How can an antibody grip a surface where greasy side chains lie among exposed backbone groups and charges? It must cover the nonpolar parts while leaving buried polar groups with partners. This site, formed from helices and loops, belongs to a putative XRE family transcriptional regulator from Lactococcus.

Target sequence: MTNETLPLKKHRLLHDLTQKQVAEKIGVSKEAVSNWERGLTFPTPPNIDKLCELYDTNYTLINFYPNIPFNGISKHLTT

Starting antibody Fv: VH: EVQLQESGPSLVKPSQTLSLTCSVTGDSVTKNYWSWIRKFPGNKLEYMGYISYNGKTYYHPSLKSRISITRDTSKNQHYLQLSSVTTEDTATYYCANLEKFYWGEGTLVTVSA VL: DIVLTQSPATLSVTPGDSVSLSCRASQSIQQNLHWYQQKSHESPRLLIKYASTLESGIPSRFSGSGSGTDFTLSINSVETEDFGMYFCQQDSPYLITFGGGTKLEIK

The predicted pose of the binder on its target:
Amino acid sequence: MTNETLPLKKHRLLHDLTQKQVAEKIGVSKEAVSNWERGLTFPTPPNIDKLCELYDTNYTLINFYPNIPFNGISKHLTT
Amino acid sequence: EVQLQESGPSLVKPSQTLSLTCSVTGDSVTKNYWSWIRKFPGNKLEYMGYISYNGKTYYHPSLKSRISITRDTSKNQHYLQLSSVTTEDTATYYCANLEKFYWGEGTLVTVSA
Amino acid sequence: DIVLTQSPATLSVTPGDSVSLSCRASQSIQQNLHWYQQKSHESPRLLIKYASTLESGIPSRFSGSGSGTDFTLSINSVETEDFGMYFCQQDSPYLITFGGGTKLEIK
């Protein structure tokens, strides 16, 4: 019904980056990147800005809730 | 050791601009984001806004018409300005870094004729 | 805004009691919830970060749990120095808010 956002993992994979590479580029731990992508924690404001720059995107195009899929499909169905 | 210290006048008259300084030692205001929070009589905390590493600001919508947060990177300071104050702006004002959980000691500002 | 509702507003206990303080978010904040203690005339003191991670130097009688919208701070065997105000705070993207607080007082 509406334009879709992409989860952080999808943004990362479109750029051919590993979680470790993202962590190094923005100055956080790999665990922080993993937690953001798993929907366990949100990035802080500076890290959102750094991710947007790294992924050439903006805040409104990021889905921070990957465990609640846009079309109702849970991640249980896709792993 | 990181320390944050608020400074500024303790008494401000209604309709004036409240101006506070946060002095930071042991870390740089060019990193992370730096916030202002106030505590009203009655122990209610209100998040006011921040300035980020890249100079971007965010202001709580209820304050957006009256608030300005700025910094001076050469002095390692950031500043709060709140215009058109009323007695309802009487509070203890804190600066903080809510990424690393640093808090200043707080400064009471009373708005009174 | 994301509203954090803390309950109860006041909790009266005897030292040695075990207690739980509630913080409920108006929408999911994942695990981005932090707990503070604030005593009179002091700055907030971080107890728990990211729902369940105990801050260094905080006694182990404090613990946190929850995710999404429902969060709990637990104090096992309250000590006399634990009386004061407790606040939850969330930092979901660009939206930072505090709960209304719970006063923990001696019965």

Numbering is sequential along each chain, rather than by an antibody scheme. All structures and binding effects here come from a computer model's assessment of the interface, not from measurement.

## Design 1: Three loops

Problem: What happens with heavy-chain N32T (CDR-H1), light-chain Q30M (CDR-L1) and light-chain Y94F (CDR-L3) together?

Solution: The result is a better predicted binder and becomes the working design. Light-chain M30 gives up glutamine's hydrogen bonds to the backbone of target G39, T41 and F64, and lies against target G39 through F42 and Y65. Light-chain F94 keeps target Y59 but loses P45, I48 and the hydrogen bond to D49. Heavy-chain position 32 still only grazes target P46.

Elsewhere, heavy-chain Y53 gains a hydrogen bond to target E53, while light-chain S28 and P93 lose target Y65 and F64, respectively. No single mutation can be credited.

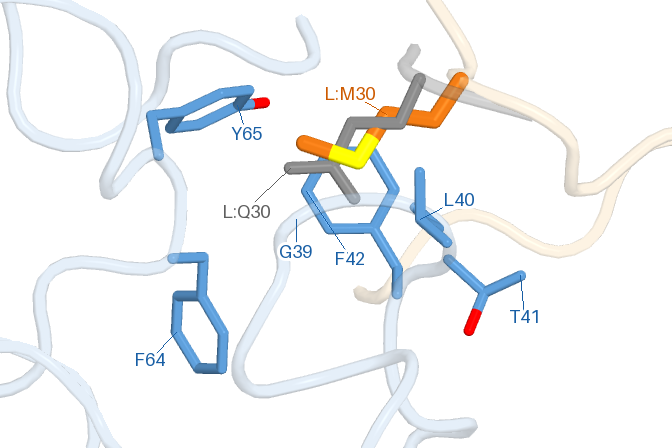
Light-chain Q30M, with the old side chain gray, the new one orange, and target G39–F42, F64 and Y65 blue. Dashes in these pictures mark polar contacts in a single prediction; the text goes by what most predictions agree on, which may be fewer bonds.

## Design 2: A ring in CDR-L1

Problem: How does light-chain M30F fare?

Solution: It makes a far poorer predicted binder. Phenylalanine retains target F42 and Y65 but loses G39, L40 and T41. Flexible methionine probably follows this loop in a way a rigid ring cannot.

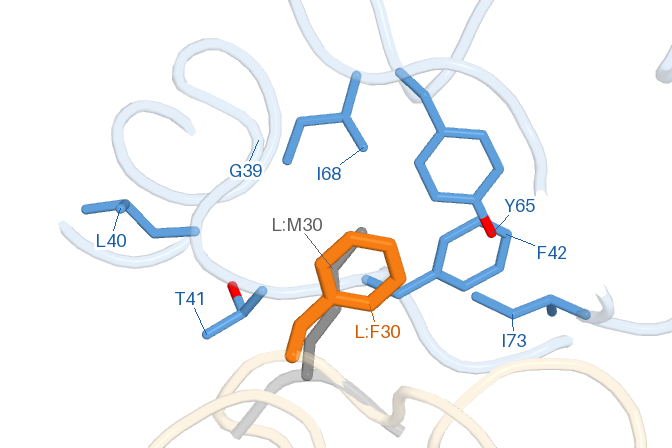
Light-chain M30F beside target G39–F42 and Y65.

## Design 3: Valine for proline

Problem: What does light-chain P93V do in CDR-L3?

Solution: This is a much poorer predicted binder. Proline rests against target F42 and I48, whereas the valine variant cannot be placed reliably. Both residues are nonpolar, so local shape may matter more than greasiness.

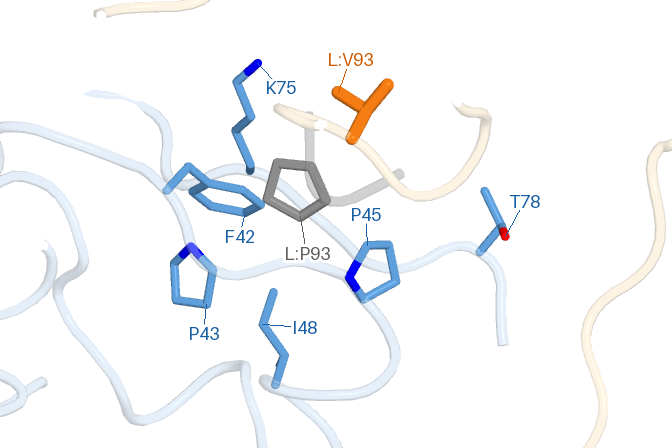
Light-chain P93V near target F42, P45 and I48.

## Design 4: An acid in CDR-L3

Problem: What follows from light-chain S92D?

Solution: A far poorer predicted binder results, with no dependable binding geometry. Serine has no consistent target contact, so lost contacts cannot explain this. A charge may be costly near the target's aromatic residues.

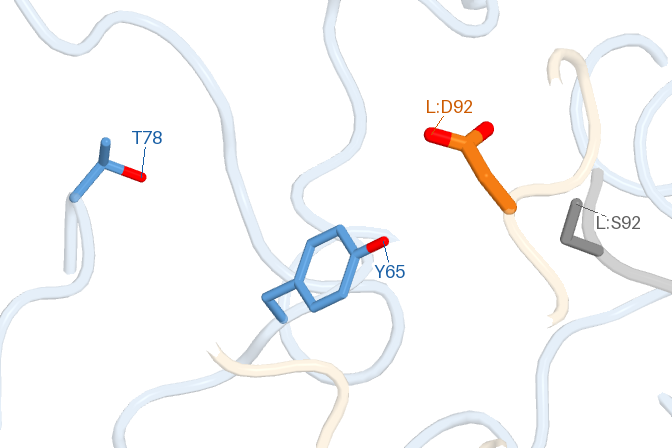
Light-chain S92D with target Y65 and T78.

## Design 5: Arginine for phenylalanine

Problem: How does light-chain F94R in CDR-L3 compare?

Solution: It is a poorer predicted binder. Phenylalanine packs against target Y59, while arginine only brushes Y59 and P45. New contacts from light-chain M30 to target F64 and light-chain P93 to target Y59 apparently cannot replace the ring.

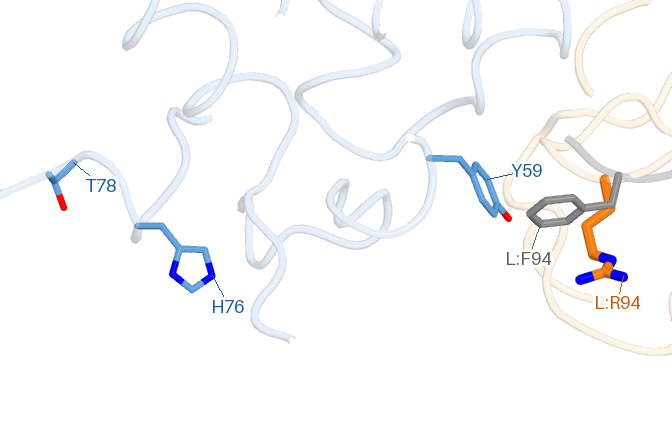
Light-chain F94R with target Y59, H76 and T78.

## Design 6: A shifted branch

Problem: What is the effect of light-chain I29L in CDR-L1?

Solution: The swap yields a poorer predicted binder. Isoleucine skims target F42, and leucine makes no lasting contact. So small a loss explains little; isoleucine may instead support the loop's shape.

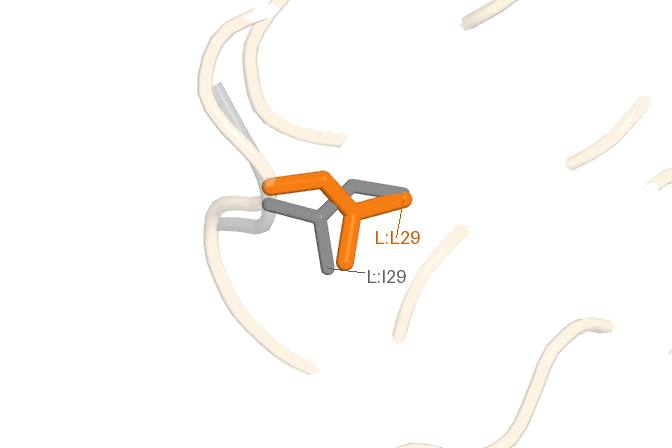
Light-chain I29L in overlay, with no target residue near enough to draw.

## Design 7: Three polar positions

Problem: What comes of heavy-chain E99N (CDR-H3) with light-chain Q31I and N32L (CDR-L1)?

Solution: Together they give a far poorer predicted binder, whose placement is uncertain. In the working design, heavy-chain E99 hydrogen-bonds to target T44 and N47, light-chain Q31 pairs backbones with target L40, and light-chain N32 bonds to the backbone of target F42. Leucine's side chain cannot make that last bond, though blame cannot be assigned to one mutation.

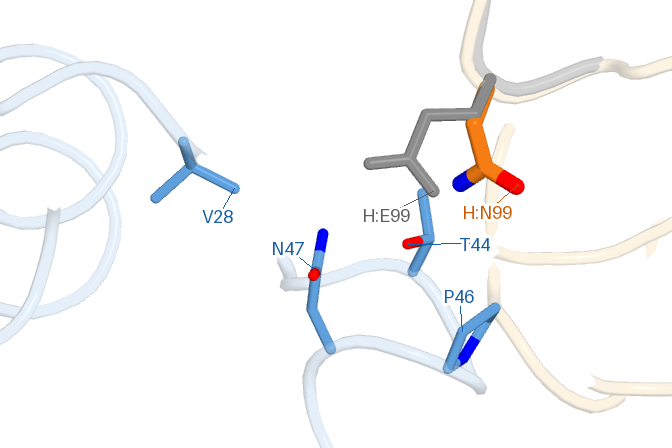
Heavy-chain E99N in overlay with target T44, P46 and N47.

## Design 8: One hydroxyl

Problem: How does heavy-chain Y53F in CDR-H2 turn out?

Solution: The variant is a much poorer predicted binder. The ring still covers target P46, D49 and K50, but the hydrogen bond to target E53 is gone. The hydroxyl seems to suit this charged helix surface.

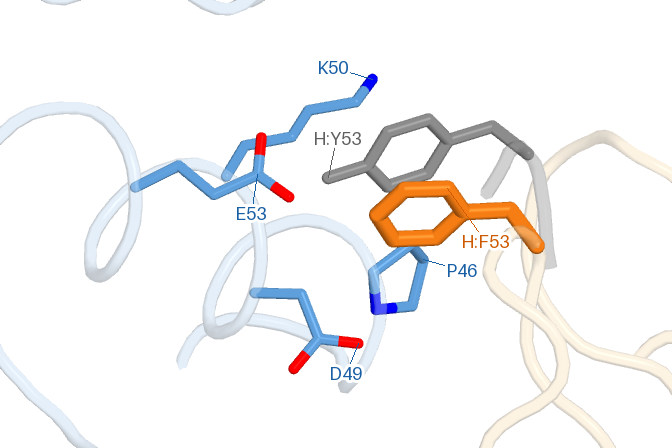
Heavy-chain Y53F against target P46, D49, K50 and E53.

## Design 9: Down to a methyl

Problem: What about heavy-chain Y53A?

Solution: Alanine also gives a far poorer predicted binder, and no trustworthy complex emerges. A methyl group presumably cannot span target P46, D49 and K50, and it offers target E53 no hydrogen bond.

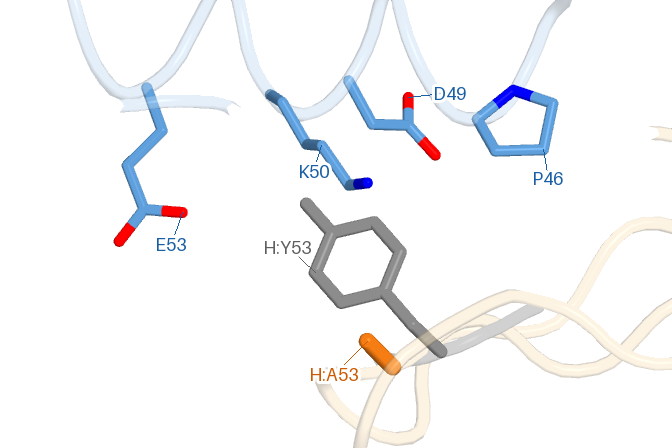
Heavy-chain Y53A with target P46, D49, K50 and E53.

## Design 10: Arginine for proline

Problem: What does light-chain P93R do in CDR-L3?

Solution: It produces a better predicted binder, the new working design. Arginine trades proline's contacts with target F42 and I48 for target Y65. Light-chain S92 gains a backbone hydrogen bond to target Y65, and light-chain F94 reaches target P45. Proline is therefore replaceable, and arginine's reach may supply what valine lacks.

Heavy-chain Y53 loses its bond to target E53, so that bond may not fully explain the hydroxyl's value.

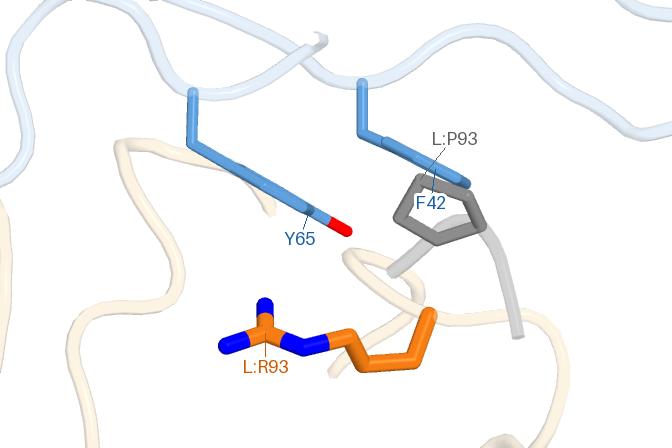
Light-chain P93R in overlay with target F42 and Y65.

## Design 11: Glycine in CDR-H1

Problem: How does heavy-chain Y33G fare?

Solution: It leaves a far poorer predicted binder that the model cannot position with confidence. Tyrosine covers target T44, P45 and P46, and aromatic faces generally pack well against proline rings. Glycine removes that surface and may loosen the loop.

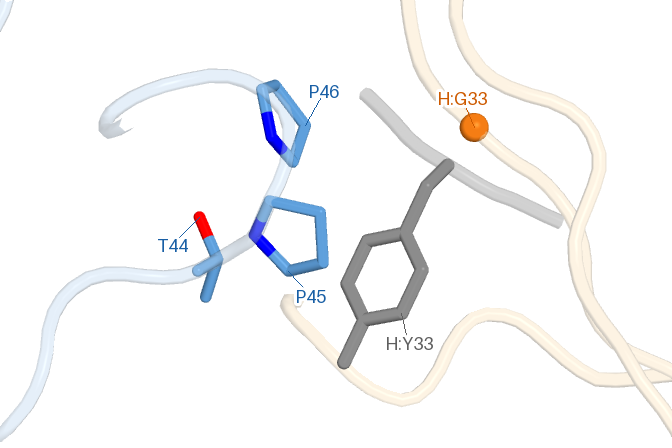
Heavy-chain Y33G in overlay with target T44, P45 and P46.

## Design 12: Tryptophan in CDR-L3

Problem: What results from light-chain S92W?

Solution: This is a much poorer predicted binder, lacking a reliable pose. Serine bonds to target Y65 through a backbone hydrogen bond, and the large indole may crowd that close approach.

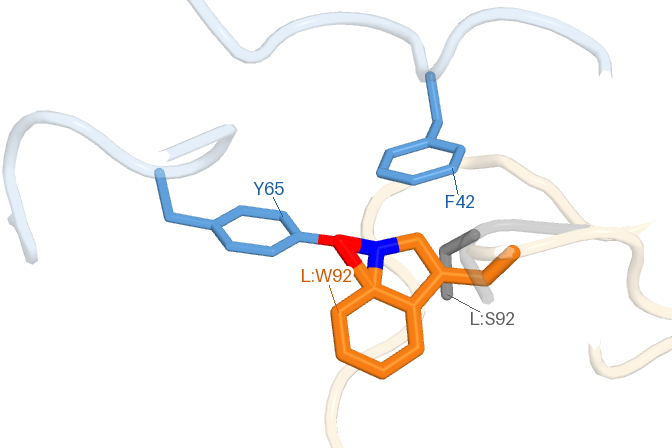
Light-chain S92W beside target F42 and Y65.

## Design 13: Threonine in CDR-H2

Problem: How does heavy-chain Y53T compare?

Solution: A far poorer predicted binder emerges, again without a convincing placement. Threonine has a hydroxyl but is probably too short to cover target P46, D49 and K50 as tyrosine does.

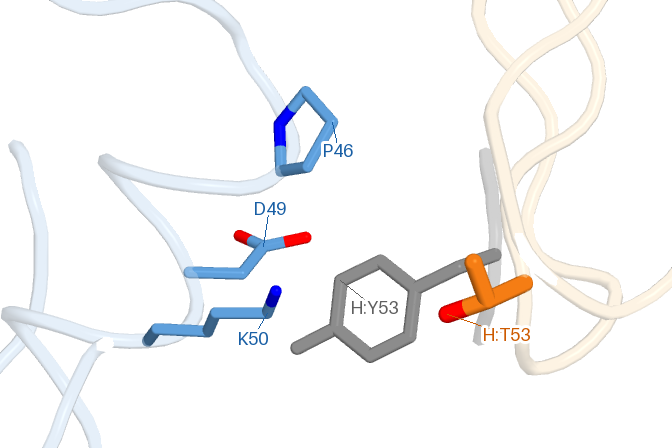
Heavy-chain Y53T in overlay with target P46, D49 and K50.

## Design 14: Rearranged charges

Problem: What happens with heavy-chain E99R (CDR-H3), light-chain N32D (CDR-L1) and light-chain D91E (CDR-L3)?

Solution: The combination is a far poorer predicted binder, with an unresolved pose. It reverses the charge of heavy-chain E99, which bonds to target T44, and removes the light-chain N32 amide that bonds to the backbone of target F42. Light-chain D91 only grazes target F42. Disrupted polar pairing is plausible, but the individual effects are unknown.

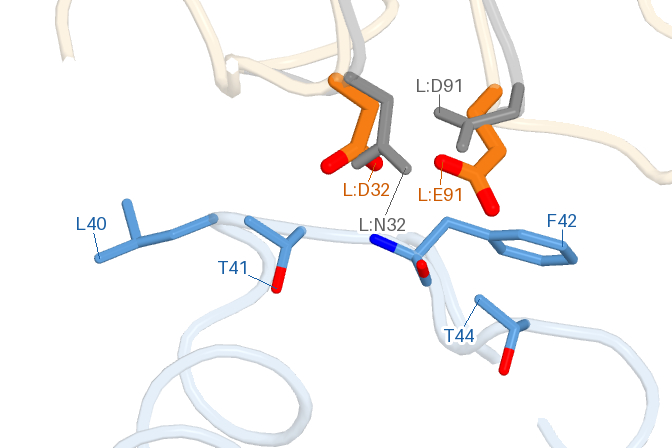
Light-chain N32D and D91E in overlay with target L40, T41, F42 and T44.

## Design 15: Valine for serine

Problem: What follows from light-chain S92V in CDR-L3?

Solution: Valine makes a better predicted binder and is carried forward. Position 92 exchanges its backbone bond to target Y65 for packing against target F42. Light-chain S28 regains its backbone bond to target Y65, and light-chain R93 now meets target F42. A compact nonpolar group seems to fit where aspartate's charge and tryptophan's bulk do not.

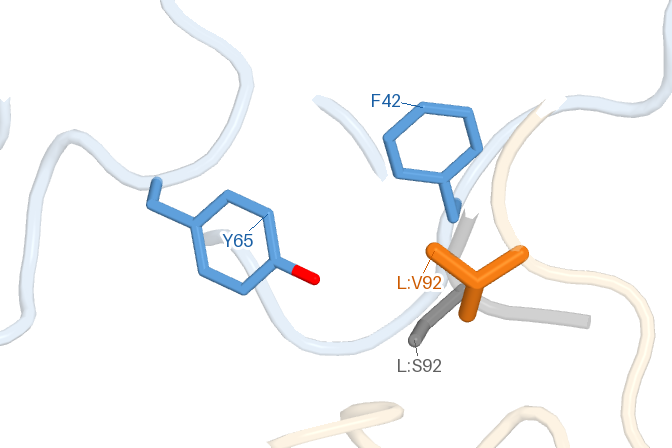
Light-chain S92V beside target F42 and Y65.

## Design 16: Tryptophan in CDR-H2

Problem: How does heavy-chain Y53W turn out?

Solution: It is a much poorer predicted binder, with no secure placement. Indole may not match tyrosine's fit over target P46, D49 and K50. The four substitutions here suggest that both ring size and hydroxyl matter.

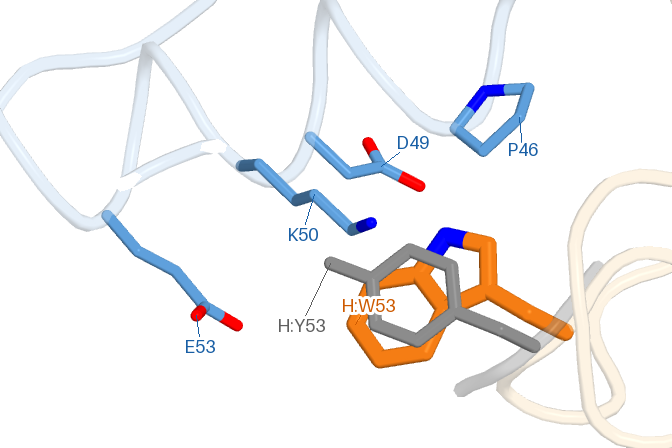
Heavy-chain Y53W with target P46, D49, K50 and E53.

## What the target wants

Design 15 is the best overall, a far better predicted binder than the start, with a confidently modelled interface. It carries heavy-chain N32T and light-chain Q30M, S92V, P93R and Y94F.

Final sequence: VH: EVQLQESGPSLVKPSQTLSLTCSVTGDSVTKTYWSWIRKFPGNKLEYMGYISYNGKTYYHPSLKSRISITRDTSKNQHYLQLSSVTTEDTATYYCANLEKFYWGEGTLVTVSA VL: DIVLTQSPATLSVTPGDSVSLSCRASQSIMQNLHWYQQKSHESPRLLIKYASTLESGIPSRFSGSGSGTDFTLSINSVETEDFGMYFCQQDVRFLITFGGGTKLEIK

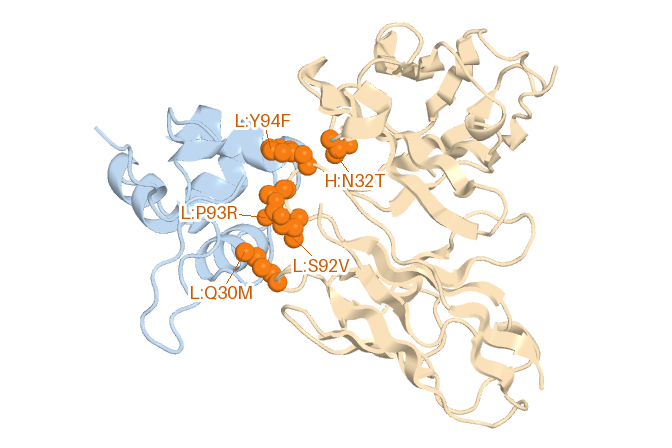
The final complex, with the target pale blue, the binder pale orange and side chains that differ from the start as orange spheres.

Around target F42 and its neighboring loops, the predictions favor flexible methionine at light-chain 30, compact valine at 92 and long arginine at 93, with isoleucine retained at 29. Light-chain 94 favors a ring over arginine, and its phenylalanine covers target P45, I48 and Y59.

Along target T44 to K50, they favor tyrosines at heavy-chain 33 and 53. The modelled polar links also look worth preserving, although none is tested alone: heavy-chain E99 to target T44, heavy-chain N54 and K56 to target D49, and light-chain S28, Q31 and N32 to target Y65, L40 and F42, respectively.

The predictions disfavor phenylalanine at light-chain 30, an acid or a bulky ring at 92, valine at 93, removing the heavy-chain Y33 ring, and every tested replacement of heavy-chain Y53.